User: The target is an SMI1/KNR4 family protein from Commensalibacter communis.

Target sequence: MDEQDFIQKLEQYSALLTQHNAEVIGCTKEQIRELEAFHKIQLPTFYKIYLRYFGVTAGTLFLGSDAYYDCLIGSDNITQGFIELLHENNITPPDHLFAILLHQGYAGEFFITKPYMDDPIIYNYCEGRNIQEDSLFSKNILRLFQEHIDYWKKGIIKAL

Starting antibody Fv, each chain numbered sequentially: VH: QVQLKESGPDLVQPSQTLSLTCTVSGFSFTGRPDHWVRQPPGKGLEWVGTLYYNGKTVYNSALKSRLSISRDTSKNQVFLKLSSLETEDTAMYYCTRGKGRGGSSGPMGYWGQGTSVTVSS VL: DIQMTQTTSSLSASLGDRVTFSCRASQDIINFLNWYQQKPDGTVKLLIFYASNSLSGVPSRFSGSGSGTDYSLTIANLEQEDFATYFCQQSFSSPSTFGSGTKLEIK

This is the structural model for those sequences.
Amino acid sequence: MDEQDFIQKLEQYSALLTQHNAEVIGCTKEQIRELEAFHKIQLPTFYKIYLRYFGVTAGTLFLGSDAYYDCLIGSDNITQGFIELLHENNITPPDHLFAILLHQGYAGEFFITKPYMDDPIIYNYCEGRNIQEDSLFSKNILRLFQEHIDYWKKGIIKAL
Amino acid sequence: QVQLKESGPDLVQPSQTLSLTCTVSGFSFTGRPDHWVRQPPGKGLEWVGTLYYNGKTVYNSALKSRLSISRDTSKNQVFLKLSSLETEDTAMYYCTRGKGRGGSSGPMGYWGQGTSVTVSS
Amino acid sequence: DIQMTQTTSSLSASLGDRVTFSCRASQDIINFLNWYQQKPDGTVKLLIFYASNSLSGVPSRFSGSGSGTDYSLTIANLEQEDFATYFCQQSFSSPSTFGSGTKLEIK
Repeated sequence: MDEQDFIQKLEQYSALLTQHNAEVIGCTKEQIRELEAFHKIQLPTFYKIYLRYFGVTAGTLFLGSDAYYDCLIGSDNITQGFIELLHENNITPPDHLFAILLHQGYAGEFFITKPYMDDPIIYNYCEGRNIQEDSLFSKNILRLFQEHIDYWKKGIIKAL
Repeated sequence: QVQLKESGPDLVQPSQTLSLTCTVSGFSFTGRPDHWVRQPPGKGLEWVGTLYYNGKTVYNSALKSRLSISRDTSKNQVFLKLSSLETEDTAMYYCTRGKGRGGSSGPMGYWGQGTSVTVSS
Repeated sequence: DIQMTQTTSSLSASLGDRVTFSCRASQDIINFLNWYQQKPDGTVKLLIFYASNSLSGVPSRFSGSGSGTDYSLTIANLEQEDFATYFCQQSFSSPSTFGSGTKLEIK
């Protein structure tokens, strides 16, 4: 998926959320720069684009999980929480791990940071299992948007 | 080895303030929420309140006006204060620590042994 | 608030038996369902999270299942230490709520 196709998908989802009165706030360029400086990394292009649309809050997206900016930075960030989860399970954390989501302290999704990445491979882990390769970030995040919409249509989540 | 240990008085009088301490050890990551849960005799578990990593508290609405939960990170201690005690506050009190970060609710992964509190004249 | 219902207050079983505990949520909680064991001395432990995942160190004879609104905990080949009270808890939305518990007694 090229960058312009990805942006179009993000804009469609953002429009759907705001049409249904969801609060949608993306990260500023300064917040993304602070995040890269804090972790001493270069974030993938597609992840930074995503953060500019949904990085601070996006309605009920990720209900029950930690994925937004306030959880990505600071001494108690979710990358540190995920590293501790792996250690508790006698798994050596991969070098350069960056967690994008930590679900209730037993599951998470991450990528391995490298300079000049566009669309990273996502890995997932759930306690009691092994780390598994999933899909590219762009495909992973769009699937999560669709799950959010589906749960709302089914009445499981009462609002977007 | 992770441990949580509750301590405090086992007998208190109505109208007094209950003060409980939870001493926590064996954790290197401090971003987890701490909870207090109680169980009245012969009844189920009742959530009392939560203290998140950033100091935010969320309390059971029935107890909110009488309740204070706080932390001393230098001593690895979590505190419960419940004022204006009533006999209905008689229960086993547990401190627990979440498996999740302070930004989300989740399973209560770690439990103390509990401490029994009787409110009686 | 989401209500968690455990309609059976007690079960009787013998060593070596298989028992199943039931838990029902007042709405779909999409597997955000946890199981706890409370021993007679009051000790509480998390056993199962996300409906079917066992915490590290939990014996393999414990298993969780279910989806939507209906969930179960099964213990195969009951041992002496398994006679306890079992609580379910939803962690889908705040406030997180517990079922009333089911006590497993020796027959």

Expert: All structures and binding effects here are computed predictions, with no experiment behind them.

User: How does heavy Arg32→Tyr, in CDR-H1, affect binding?

Expert: Favourably: predicted binding improves, and this mutant becomes the baseline. The arginine forms salt bridges with target Glu84 and Glu88, whereas tyrosine only grazes Glu84. Heavy Arg101, however, gains a salt bridge to target Asp76 and contact with Gly81 and Glu84, so the benefit may come from neighbouring residues settling differently.

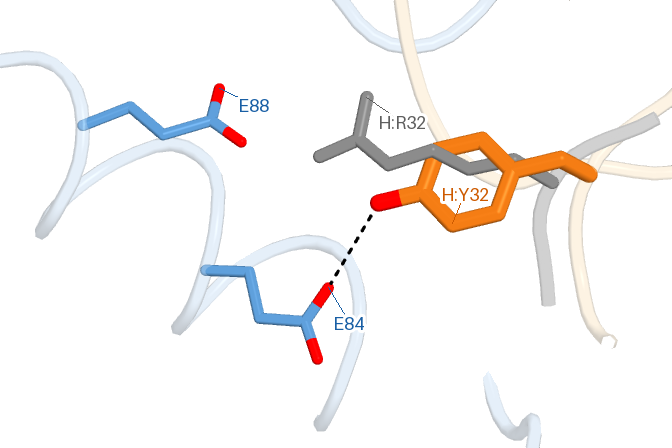
Heavy Arg32→Tyr near target Glu84 and Glu88, with the old side chain gray, the new one orange and target residues blue. Each close-up shows one of several predicted models, with close polar atoms joined by dashes; the text goes by what most predictions agree on, which may be fewer bonds.

User: Where does heavy Tyr32→Lys rank against the baseline?

Expert: Below it in predicted binding. Lysine also just brushes target Glu84, forming no salt bridge, and heavy Arg101 loses its recent gains. Positive charge here apparently isn't enough, despite the acidic neighbours.

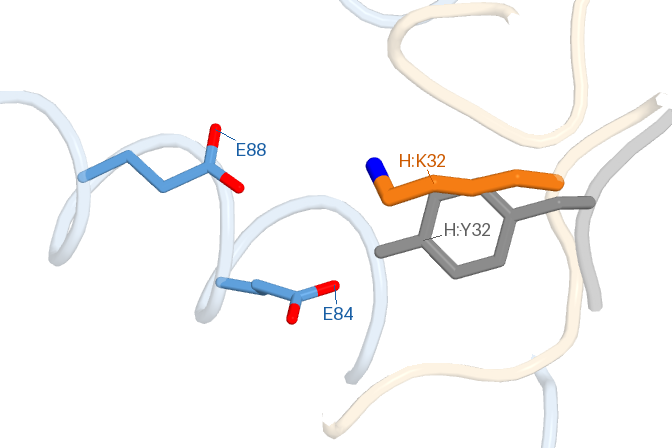
Heavy Tyr32→Lys with target Glu84 and Glu88.

User: Do heavy Gly102→Met, heavy Pro107→Phe and light Tyr50→Phe improve binding?

Expert: No, predicted binding is far worse. In the baseline, heavy Gly102 skims target Asp66, while heavy Pro107 and light Tyr50 rest against target Tyr106. The mutant cannot be placed reliably, so its contacts are unknown. Two bulkier side chains might crowd CDR-H3, but no single mutation can be blamed.

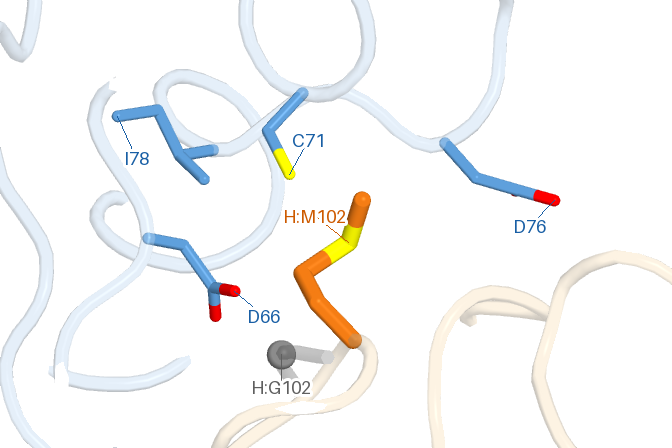
Heavy Gly102→Met with target Asp66, Cys71, Asp76 and Ile78.

User: Heavy Tyr53→Phe, heavy Gly103→Ser and light Tyr50→Arg: gain, loss or wash?

Expert: A predicted loss. Heavy Phe53, in CDR-H2, keeps target Cys71 and adds Asp76. Heavy Ser103 adds a hydrogen bond to target Asp66, and light Arg50 still meets Tyr106. Light Asn53 loses its bond to the target's Glu127 backbone, but these mostly preserved contacts don't readily explain the decline.

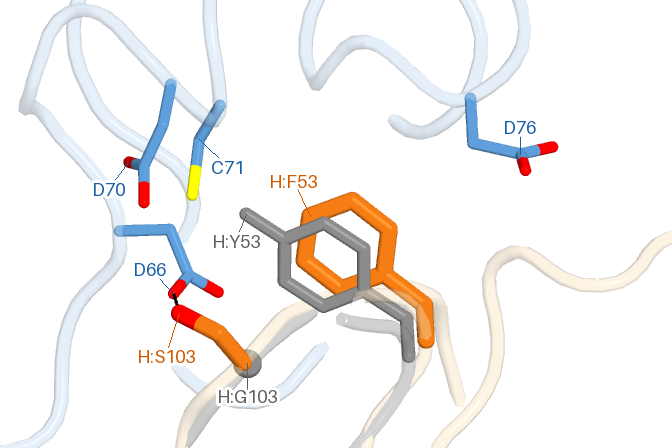
Heavy Tyr53→Phe and Gly103→Ser with target Asp66, Asp70, Cys71 and Asp76.

User: Is the mutant with heavy Ser104→Gly, light Ile30→Tyr and light Phe32→Trp better, worse or the same?

Expert: Much worse, by prediction, with no dependable binding arrangement. In the baseline, heavy Ser104 hydrogen-bonds to the target's Gly64 backbone. In CDR-L1, Ile30 lies against target Tyr151 and Ile156, and Phe32 against His103. Loosening CDR-H3 or overfilling the CDR-L1 contacts could each be responsible.

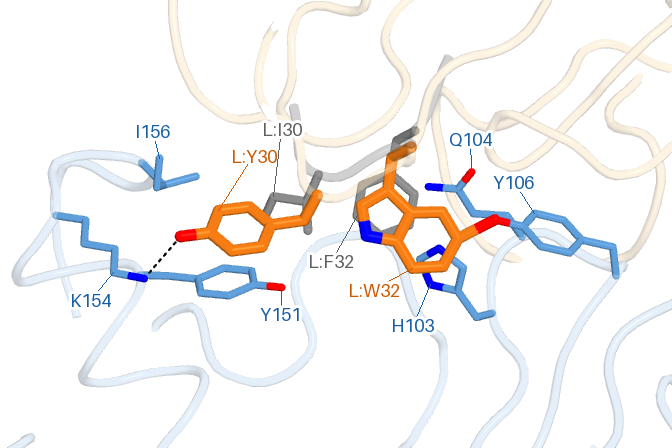
Light Phe32→Trp and Ile30→Tyr with target His103, Gln104, Tyr106, Tyr151, Lys154 and Ile156.

User: Do heavy Arg101→His, heavy Ser105→Pro and light Phe32→Tyr weaken binding?

Expert: No, they are predicted to strengthen it, and all three enter the baseline. Heavy position 101 gives up salt bridges with target Asp76 and Glu84. The histidine instead nestles against Ile78 and Leu102, hydrogen-bonds to the Asp76 backbone, and pairs its own backbone with Gly105. Heavy Pro105 retains the backbone bond to target Gln104, and light Tyr32 stays against His103. A compact ring may suit this partly hydrophobic site, and proline may steady the loop, though the credit can't be divided.

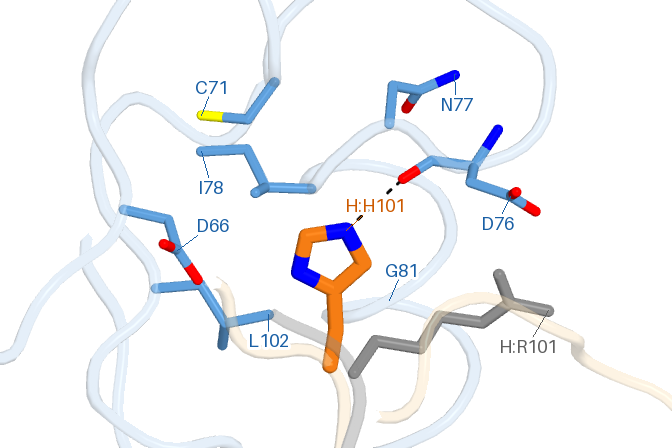
Heavy Arg101→His with target Asp66, Cys71, Asp76, Asn77, Ile78, Gly81 and Leu102.

User: What is the effect of light Gln27→Met, Tyr50→Phe and Asn53→Pro?

Expert: Unfavourable: predicted binding suffers badly. Light Gln27 and Asn53 hydrogen-bond to the target backbone at Ile156 and Glu127, respectively. Methionine only leans on Ile156, and proline hardly reaches Glu127, while light Phe50 remains against target Tyr106. The missing bonds may contribute, as may proline's constraint on CDR-L2.

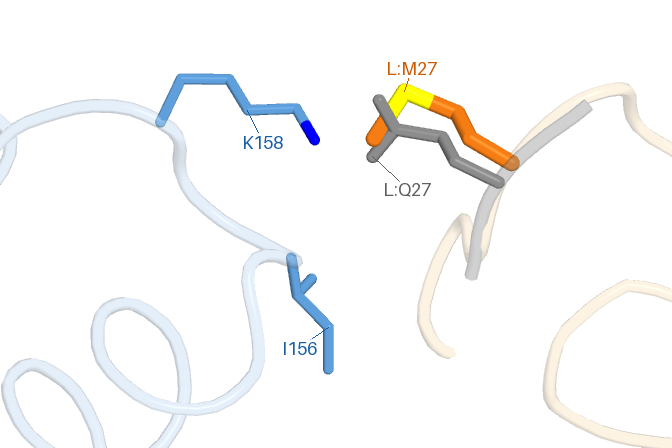
Light Gln27→Met with target Ile156 and Lys158.

User: How does the mutant with light Asp28→Glu, Tyr50→Leu and Phe92→Ile rank?

Expert: Below the baseline in the predictions. Light Glu28 keeps contact with target Ile156, but position 50 moves from target Tyr106 to His103, and position 92, in CDR-L3, from Ile156 to Leu63. Heavy His101 also loses target Leu102 and Gly105. The aromatic rings may cover these surfaces better than branched side chains do.

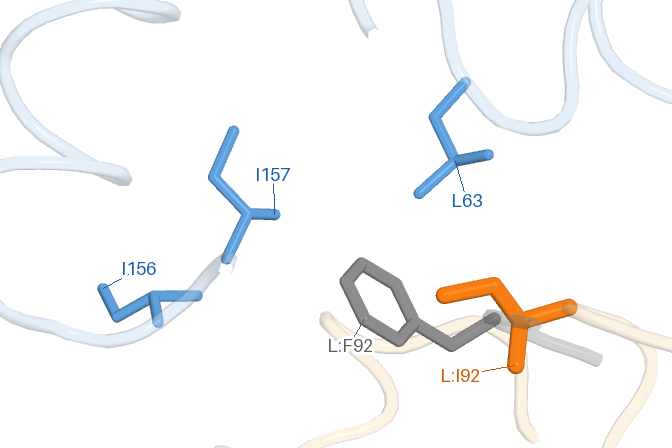
Light Phe92→Ile with target Leu63, Ile156 and Ile157.

User: Does heavy Ser104→Thr improve binding?

Expert: No, it's predicted to be roughly neutral, so the baseline stands. Threonine stays against target Gly64 but lacks serine's hydrogen bond to that backbone. The extra methyl group seems tolerated.

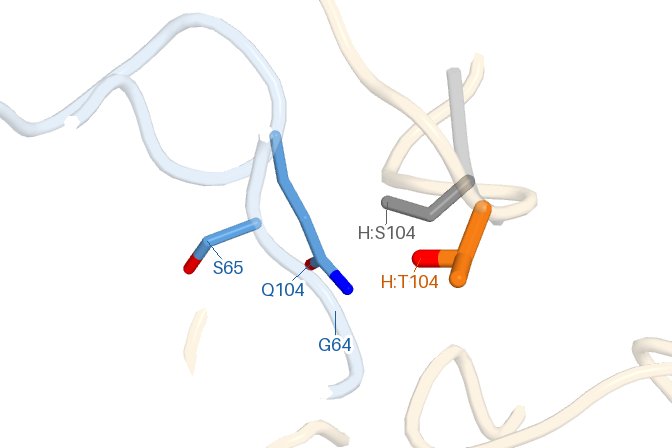
Heavy Ser104→Thr with target Gly64, Ser65 and Gln104.

User: Quick check on heavy Gly102→Ser, heavy Ser104→Thr and light Ser91→Thr: gain, loss or wash?

Expert: A predicted gain, and all three are carried forward. Heavy position 102 trades a faint contact with target Asp66 for packing against Gln104. Heavy Thr104 now keeps the bond to target Gly64 and also touches Ser65, while light Thr91 preserves the bonding to Gln104. Since Thr104 alone is neutral, the gain probably needs one or both of the other mutations, perhaps through a closer fit around target Gln104.

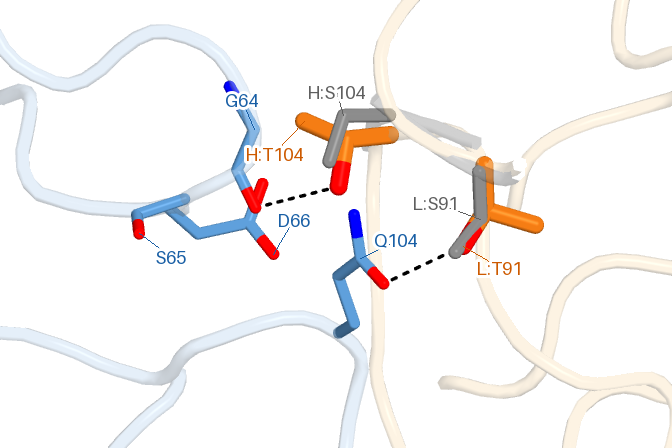
Heavy Ser104→Thr and light Ser91→Thr with target Gly64, Ser65, Asp66 and Gln104.

User: With heavy Ser28→Gly, heavy Tyr32→Trp and light Phe49→Leu, is binding better, worse or the same?

Expert: Worse, as modelled. Heavy position 28 stays marginal, and framework residue light Leu49 keeps target Tyr106 and Glu127. Heavy Tyr32 hydrogen-bonds to target Glu88 in this baseline, and tryptophan exchanges that for contact with Gly81, Glu84, Leu102 and Gly105. Heavy His101 loses target Asn77, Gly81 and Leu102, suggesting the larger ring competes for its space.

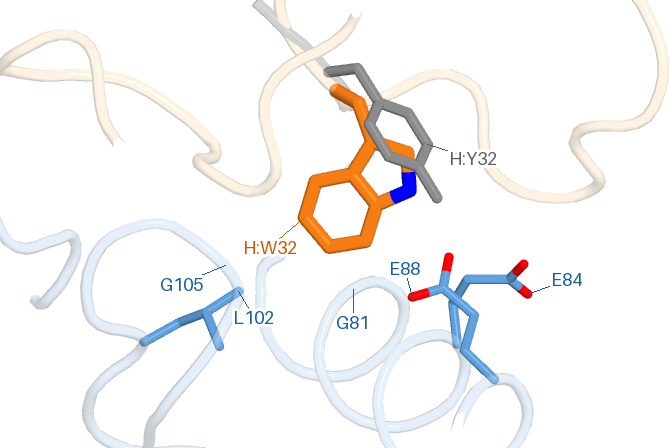
Heavy Tyr32→Trp with target Gly81, Glu84, Glu88, Leu102 and Gly105.

User: Do heavy His101→Trp, heavy Pro107→Tyr and light Asp28→Phe weaken binding?

Expert: Yes, sharply, according to the prediction. Heavy Trp101 covers much of histidine's site and reaches target Asp66, but loses Asn77 and the backbone pairing with Gly105. Heavy Tyr107 adds a hydrogen bond to target Glu127, and light Phe28 stays on Ile156. Heavy Phe29 and Thr30 both lose target Asp76, and heavy Ser102 loses Gln104, so the added bulk may displace neighbours.

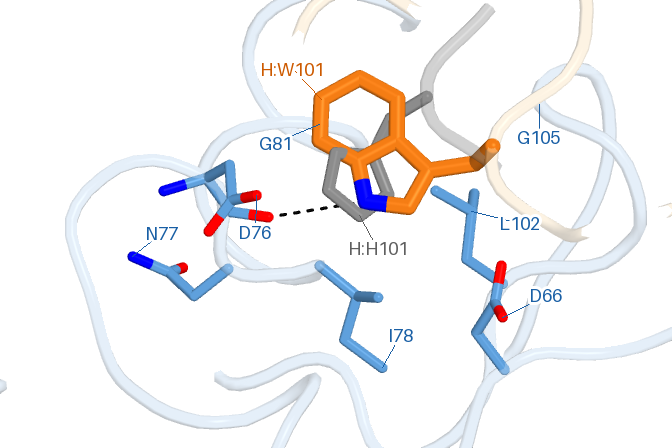
Heavy His101→Trp with target Asp66, Asp76, Asn77, Ile78, Gly81, Leu102 and Gly105.

User: How would you characterise light Phe49→Tyr?

Expert: Neutral: predicted binding is essentially unaltered, and the baseline keeps phenylalanine. Either ring sits against target Tyr106 and Glu127. The new hydroxyl bonds to Glu127, but may do little more than replace a bond to water.

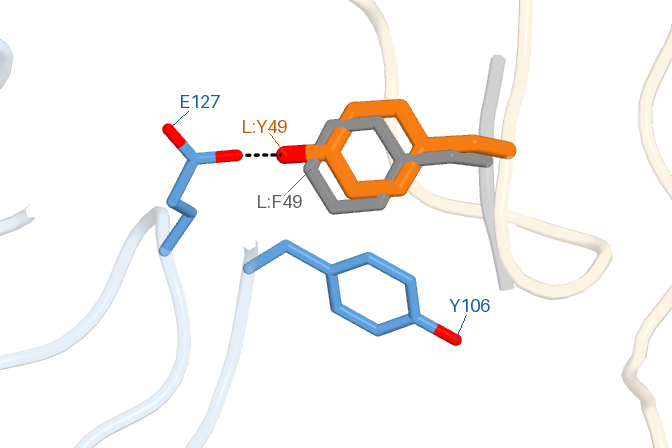
Light Phe49→Tyr with target Tyr106 and Glu127.

User: Where do heavy Tyr32→Ile, heavy Tyr53→Asn and light Phe49→Trp rank together?

Expert: Far below the baseline in predicted binding. Heavy Ile32 loses the bond to target Glu88 and finds no lasting partner. Heavy Asn53 hydrogen-bonds to target Asp76 where tyrosine lay against it, while heavy Thr30 loses its own bond there. Light Trp49 keeps target Tyr106 but leaves Glu127 for His103, Ala107 and Cys126. Any of these shifts could contribute.

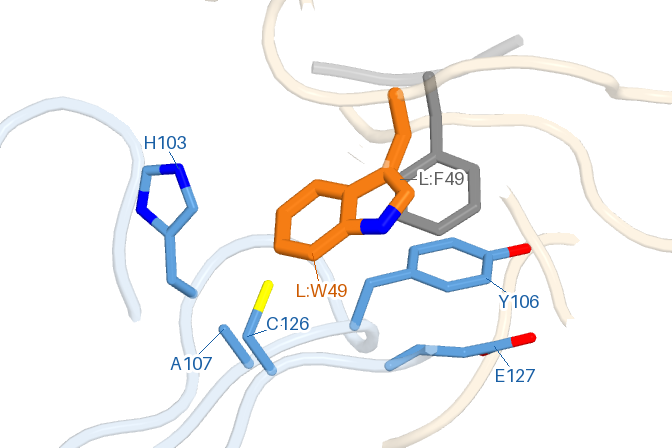
Light Phe49→Trp with target His103, Tyr106, Ala107, Cys126 and Glu127.

User: Which design comes out best overall?

Expert: The baseline with heavy Arg32→Tyr, Arg101→His, Gly102→Ser, Ser104→Thr and Ser105→Pro, plus light Phe32→Tyr and Ser91→Thr. It is predicted to bind far better than the start, with a confidently modelled interface.

Its sequence: VH: QVQLKESGPDLVQPSQTLSLTCTVSGFSFTGYPDHWVRQPPGKGLEWVGTLYYNGKTVYNSALKSRLSISRDTSKNQVFLKLSSLETEDTAMYYCTRGKGHSGTPGPMGYWGQGTSVTVSS VL: DIQMTQTTSSLSASLGDRVTFSCRASQDIINYLNWYQQKPDGTVKLLIFYASNSLSGVPSRFSGSGSGTDYSLTIANLEQEDFATYFCQQTFSSPSTFGSGTKLEIK

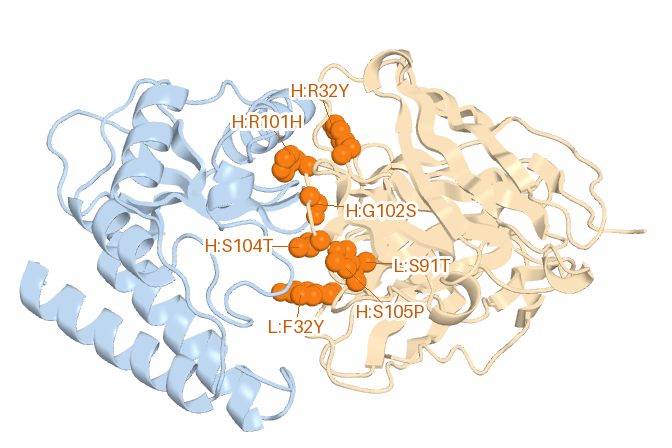
The whole final complex, with the target pale blue, the binder pale orange and side chains that differ from the start as orange spheres.

User: What does this target want from a binder?

Expert: The predictions favor close fit and backbone hydrogen bonds over simply matching the target's acidic residues with positive charge. On the heavy chain, Phe29 covers the helix around target Gly81, Thr30 bonds to Asp76, and Tyr32 bonds to Glu88, outranking arginine and lysine. Heavy His101 supplies a compact ring beside target Ile78 and Leu102. Small residues at heavy 102–105 follow the target's 64–66 loop and Gln104, which light Thr91 also holds through hydrogen bonds.

Target Tyr106 is surrounded by heavy Lys99 and Pro107 and light Tyr50 and Phe49, where tyrosine serves equally well. Heavy Lys99 also forms a salt bridge with target Glu127. Light Tyr32 meets target His103, and light Ile30 and Phe92 give hydrophobic cover to Ile156, whose backbone bonds to light Gln27.

The predictions disfavor bulky additions to CDR-H3, tryptophan at the positions tried, and replacing light Tyr50. Those mutations always come in combinations, so their individual costs remain uncertain.